The target is TsaE, a tRNA threonylcarbamoyladenosine biosynthesis protein from Rhodospirillaceae: MKITVPSAAAFSFTAKSLTATQSLAQELSALADKGDVIALRGDLGMGKSAFARAFIQARAGVPIEVPSPTFTLVQTYELPSGLISHFDLYRLNDASDAYELGLDDAFGGITLIEWPERLGDGLPRDPLIIDFAPADAPDARKISLQGGTSWAGRLDFLRLKF

The starting design is a 64-residue minibinder: RFIVLRIGRIRIVVNPRHMKRPARRVLALQRALDAGDADEALLREWQEAVREFFRDLDEDERRR

Predicted structure:
Amino acid sequence: MKITVPSAAAFSFTAKSLTATQSLAQELSALADKGDVIALRGDLGMGKSAFARAFIQARAGVPIEVPSPTFTLVQTYELPSGLISHFDLYRLNDASDAYELGLDDAFGGITLIEWPERLGDGLPRDPLIIDFAPADAPDARKISLQGGTSWAGRLDFLRLKF
Amino acid sequence: RFIVLRIGRIRIVVNPRHMKRPARRVLALQRALDAGDADEALLREWQEAVREFFRDLDEDERRR
């Protein structure tokens, strides 16, 4: 099932390498606020976890280890700037289990969700959706961002940088 | 019901049905530390278990 949210703003660019994906994450971490949900879509190996790691590390402002969440379902970081919850729903057996993982509590902070399709209609109304797709070179990715009203100004700002 | 591992500033929720030995070791040592029996050896053992657990998570990700 594909998650589709009407967007007020969108743009895309080609990330020539993982460094560009990490730079996007760093810029977004500075723009994100409490209550934001960032949904990360894309196939295995497209850079979603690298994005999430860079986002969390930039938000932390100090060295912090960010282990893979794929086999643990959710990891929550208690930072001075607030909570960040990192969900990887690849191995989720039942969409209803997401609530037992603390999804409702996570929405009180910043929430990063890999494989959000597993939630069905469980996302809030105005997430930022980031799609990671292959591009013309092996290390390159086509990254597309879509957001509603709350993201429109922030995406306009990001577009100037990428 | 899910299990919560507490590793510094990180809370990691795991499915007990799928816990492998590294995660179980972290949990056992966490409970021992919570019981107030902490000493340097127990803390070092917990730190080593956490390193093994994180390594195992990263290795599992690479295998899929």

The site centers on a target strand running from L73 to E78, the loop from E65 to T72 that precedes it, and a nearby helix bearing E100 and L101. The binder lays its second strand alongside the target strand and rests its second helix against the loop. All structures and outcomes here come from computational prediction, and real binding may differ.

The first variant carries H18D, at a binder loop histidine that makes no lasting contact with the target. With H18D in place, predicted binding rises. The aspartate lies against the target's R91 and forms a salt bridge with it, so the gain probably comes from pairing opposite charges. Elsewhere, binder D58 gains a salt bridge to target R53, while binder R11 stops resting against target E78. This variant becomes the current lead.

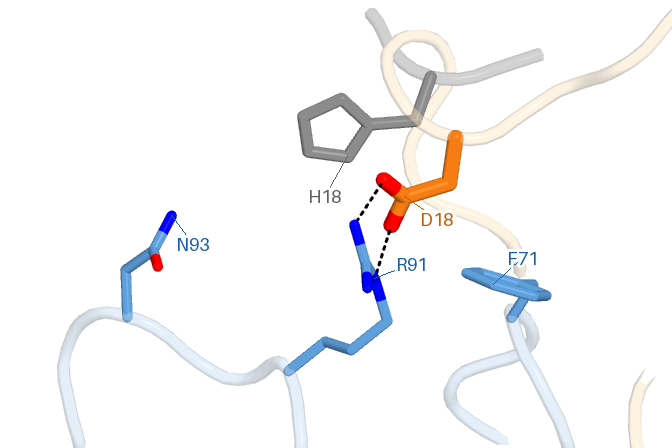
H18D is shown near target F71, R91 and N93, with the old side chain gray, the new one orange and target residues blue. In every panel, a dashed line is a polar contact in that particular model; only those that persist from model to model count as bonds in the text.

The next variant combines R9Y and R64K. Binder R9 shares a backbone hydrogen bond with target E78, while the terminal R64 touches target L44 and forms a salt bridge with D88. Predicted binding under the pair is impaired, and both are set aside. Y9 keeps the backbone bond and reaches the target's I64; K64 keeps the arginine's contacts and adds a hydrogen bond to T70. Binder D18 fits less closely against R91, which may contribute, but neither substitution can be singled out.

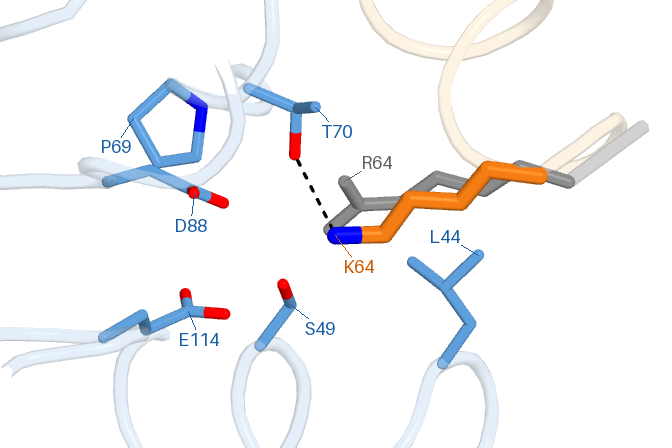
R64K is shown among target L44, T70 and D88.

I12Q alters a residue of the binder's second strand that sits against target T72 and Q75. The model suggests that it leaves affinity far lower than before, with no reliable placement of the binder. The likely reason is that a polar amide cannot replace the snug hydrocarbon contact of isoleucine, whose branched shape also suits a strand. I12 stays.

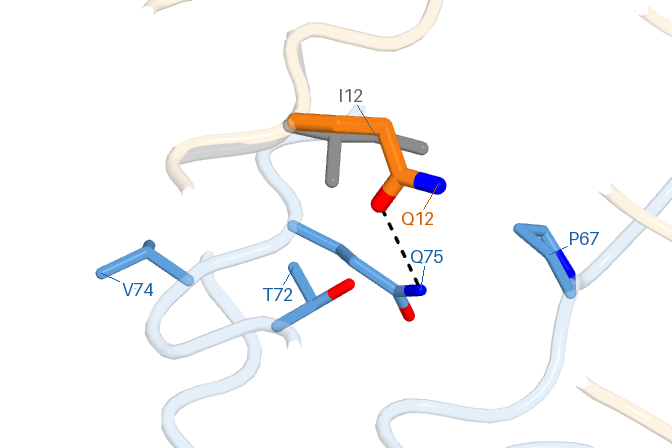
I12Q is shown with target P67, T72, V74 and Q75.

Farther along that strand, V14M replaces a valine that touches target T72. The predicted consequence for complex formation is a gain. Methionine keeps T72 and also reaches F71, although binder R11 loses side-chain contact with T76. A longer, flexible nonpolar chain probably helps by covering an aromatic surface beyond valine's reach. V14M joins H18D in the current lead.

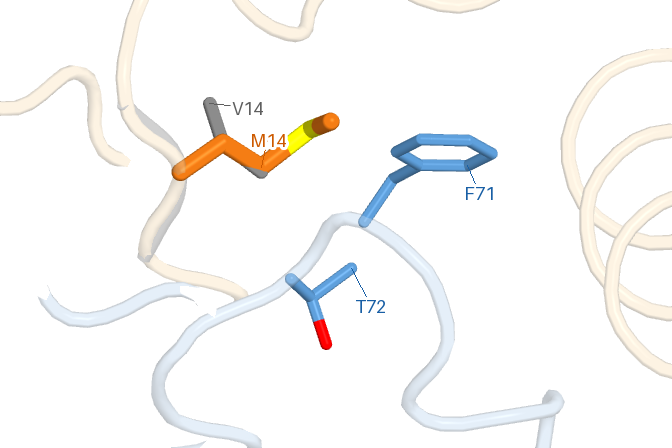
V14M is shown beside target F71 and T72.

Binder V13 makes backbone hydrogen bonds to target L73 and V74 and leans on the V74 side chain. With V13I, modelled binding holds steady against the current lead. Isoleucine keeps these interactions and extends to L101, and binder R11 regains T76. Valine apparently supplies enough bulk already, and it is retained.

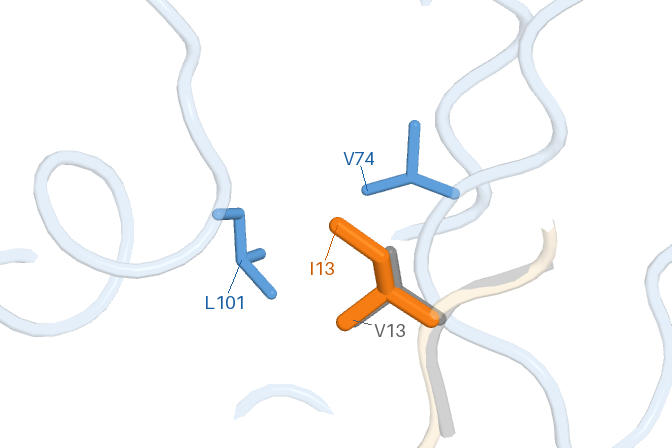
V13I is shown next to target V74 and L101.

R9D reverses the charge of the binder loop residue whose backbone bonds to target E78. Engineered into the current lead, it is predicted to preserve binding. The aspartate keeps that bond and even lies against E78 despite their like charges, suggesting that the main chain matters more here than the charge. The substitution is not carried forward.

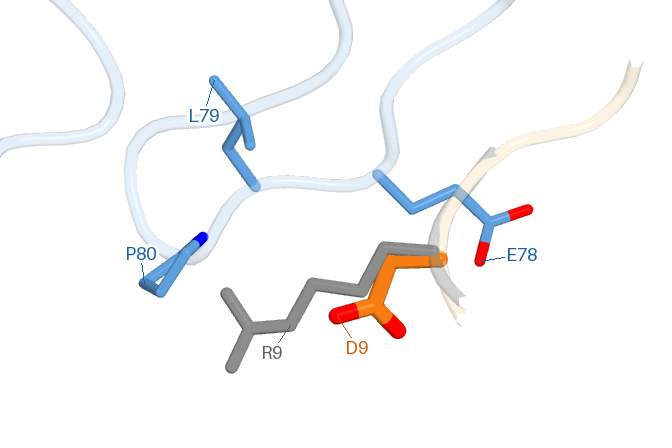
R9D is shown near target E78, L79 and P80.

In the binder's second helix, L57 touches target T72 and hydrogen-bonds through its backbone to S68. With L57Q in place, computed binding stays level. Glutamine gives up T72 but bonds to the backbone of S68 and T70, while binder D58 loses its own bond to the S68 backbone. The gains and losses plausibly cancel, and leucine remains.

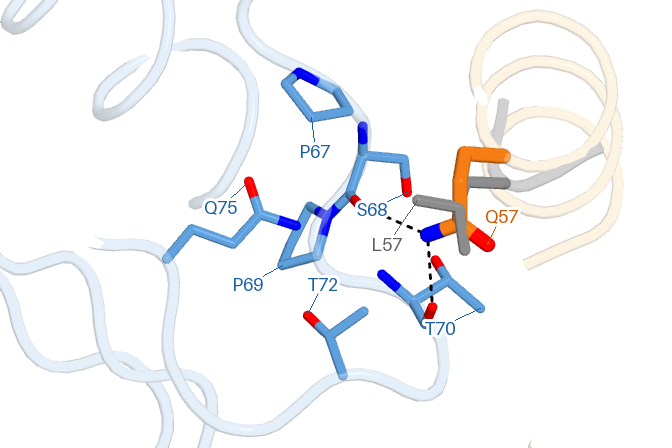
L57Q is shown against target S68, T70 and T72.

I12D puts an acid in place of the strand isoleucine that contacts target T72 and Q75. Predicted binding under I12D is severely impaired, and the model finds no dependable arrangement of the complex. Aspartate is costly to strip of water and poorly suited to strands. Together with the glutamine result, this points to a need for nonpolar bulk, and I12 is kept.

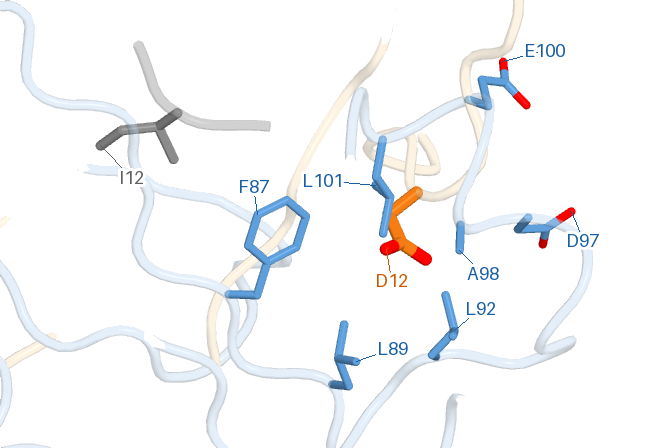
The I12D variant is overlaid on the earlier design's pose, with target residues including L89, L92, D97 and L101.

R1Q changes the binder's first residue, which only grazes target E100. The model suggests that it leaves affinity where it was. Glutamine finds no persistent partner, and binder E61 loses a salt bridge to target R53. The terminal arginine seems to contribute little, though it stays in the current lead.

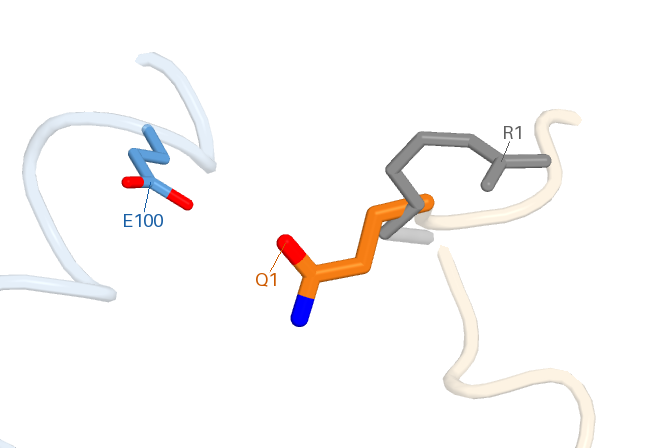
R1Q is shown near target E100.

F2W and D60A arrive together. Binder F2 lies against target L73, D97, E100 and L101, while D60, in the second helix, touches target F71. Their predicted effect on complex formation is a gain, and both enter the current lead. Tryptophan keeps L73, D97 and L101 but loses E100; alanine touches T70 as well as F71. The larger ring may cover the leucines better, and removing a carboxylate beside F71 may ease burial, but the credit cannot be divided.

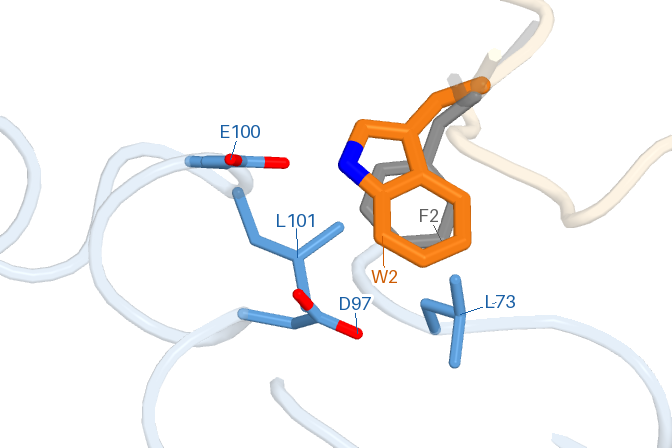
F2W is shown among target L73, D97, E100 and L101.

Another variant pairs R9G with V13I. Binder R9 bonds to the backbone of target E78 and now touches P80, while V13 pairs with L73 and V74. Modelled binding is unchanged from the current lead, and neither substitution is adopted. Glycine loses P80 but keeps the backbone bond, and isoleucine reproduces valine's contacts. Again, the side chain at position 9 appears dispensable.

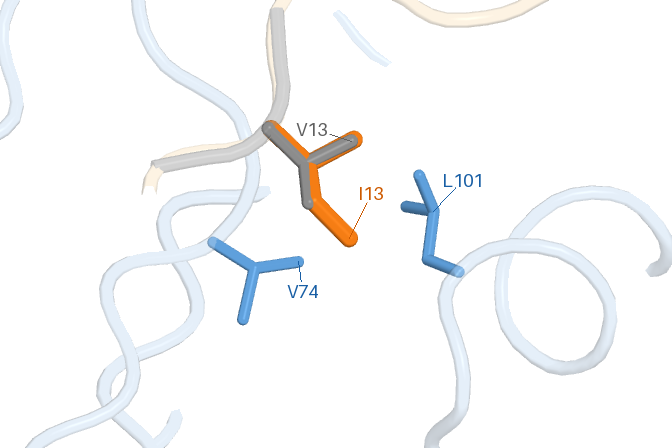
V13I, from the variant with R9G, is shown with target V74 and L101.

V13I, at the valine paired with target L73 and V74, is next combined with R21A, at an arginine of the binder's first helix with no stable target contact. Introduced into the current lead, the pair is expected to preserve binding. Isoleucine reaches L101, alanine stays out of contact, and binder R11 gains a salt bridge to target E78. The additions bring no evident benefit, and both substitutions are dropped.

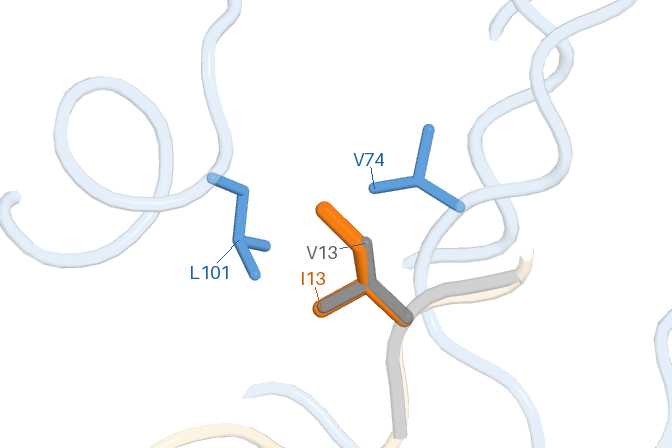
V13I, from the variant with R21A, is shown with target V74 and L101.

V13I is then tested alone in the lead containing W2 and A60, where valine makes the same contacts with target L73 and V74. With it in place, predicted binding stays level. The backbone bonds and V74 contact persist, this time without L101. The two branched residues look interchangeable, and V13 remains.

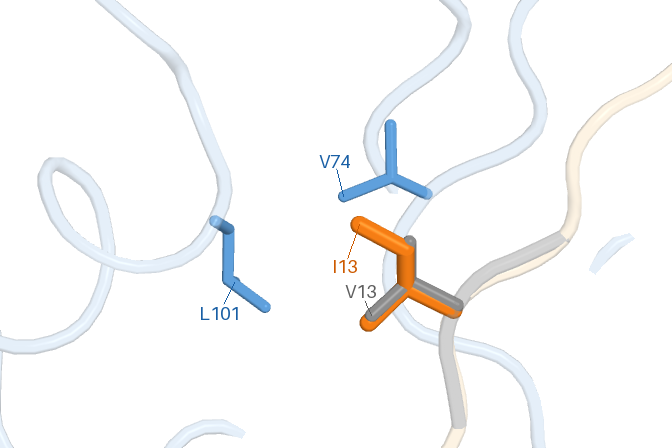
V13I is shown on its own beside target V74 and L101.

I10R replaces a binder strand isoleucine that rests on target Y77. Computed binding under I10R is greatly impaired, so it is discarded. Arginine still touches Y77 and adds a hydrogen bond to the backbone of E65; binder L57 gains target P67, and binder R9 loses P80. These contacts alone do not explain so large a loss. One possibility is that a long, charged side chain is costly to bury where a compact nonpolar one fits.

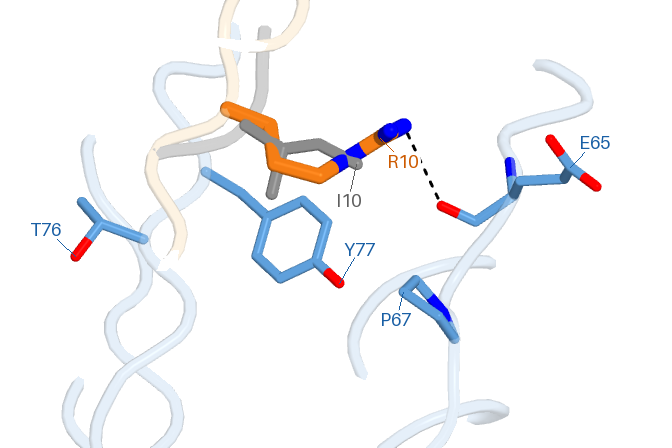
I10R is shown among target E65, P67, T76 and Y77.

R1H and R9K are made together. In the current lead, binder R1 forms a salt bridge with target E100, and R9 contacts E78 and P80. The model suggests that the pair leaves affinity as it was. Histidine loses the salt bridge, while lysine keeps the backbone bond and shifts its side chain from P80 to E78. Neither arginine appears essential, but the lead is unchanged.

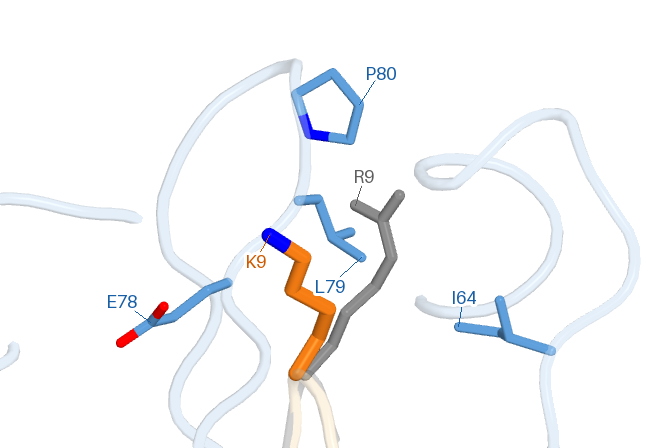
R9K is shown with target I64, E78, L79 and P80.

I10V shortens the binder isoleucine on target Y77 by one carbon. The predicted consequence for complex formation is no real difference. Valine keeps Y77 and also touches Q75. Set beside the arginine result, this suggests that branched, nonpolar character matters more than exact size. The substitution is not adopted.

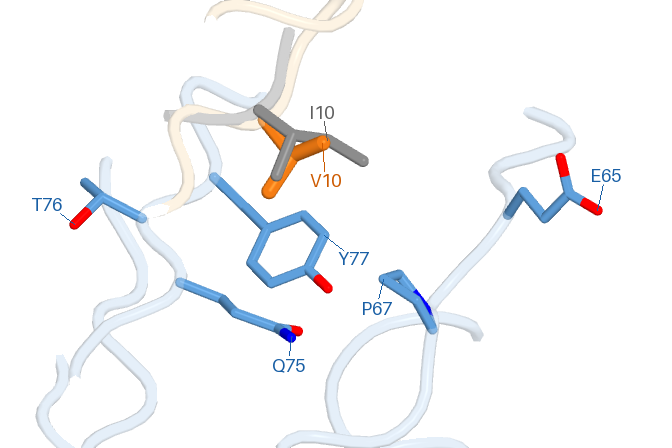
I10V is shown near target Q75, T76 and Y77.

The best design overall carries F2W, V14M, H18D and D60A, and is predicted to bind far better than the start, with a confidently modelled interface: RWIVLRIGRIRIVMNPRDMKRPARRVLALQRALDAGDADEALLREWQEAVREFFRDLDEAERRR

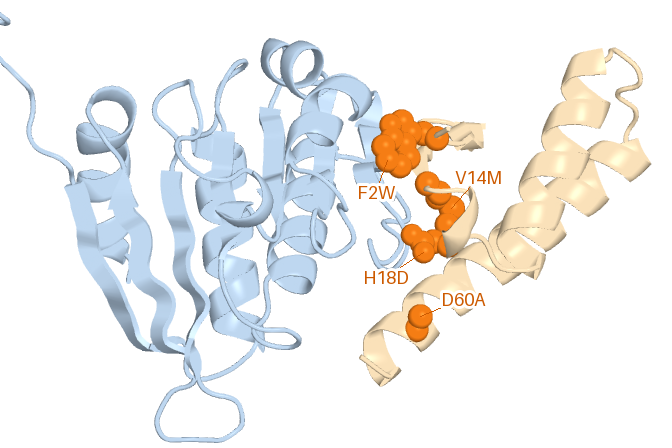
The final complex is shown with the target pale blue, the binder pale orange and the substituted side chains as orange spheres.

For this target, the predictions favor a binder strand whose backbone, with the adjoining loop, pairs with target L73, V74, T76 and E78. That strand needs nonpolar side chains: isoleucine or valine at position 10 against Y77, isoleucine at 12 against T72 and Q75, and methionine at 14 reaching F71. Either valine or isoleucine serves at 13. Around this core, they favor aspartate at 18 opposite target R91 and, as a pair, tryptophan at 2 on L73 and L101 with alanine at 60 beside T70 and F71. Binder D58, E61 and R64 add polar links to target R53, S68 and D88, though their individual worth is not established. Positions 1, 9 and 57 tolerate some change. The predictions disfavor the combination of R9Y and R64K and, most strongly, arginine at 10 and glutamine or aspartate at 12.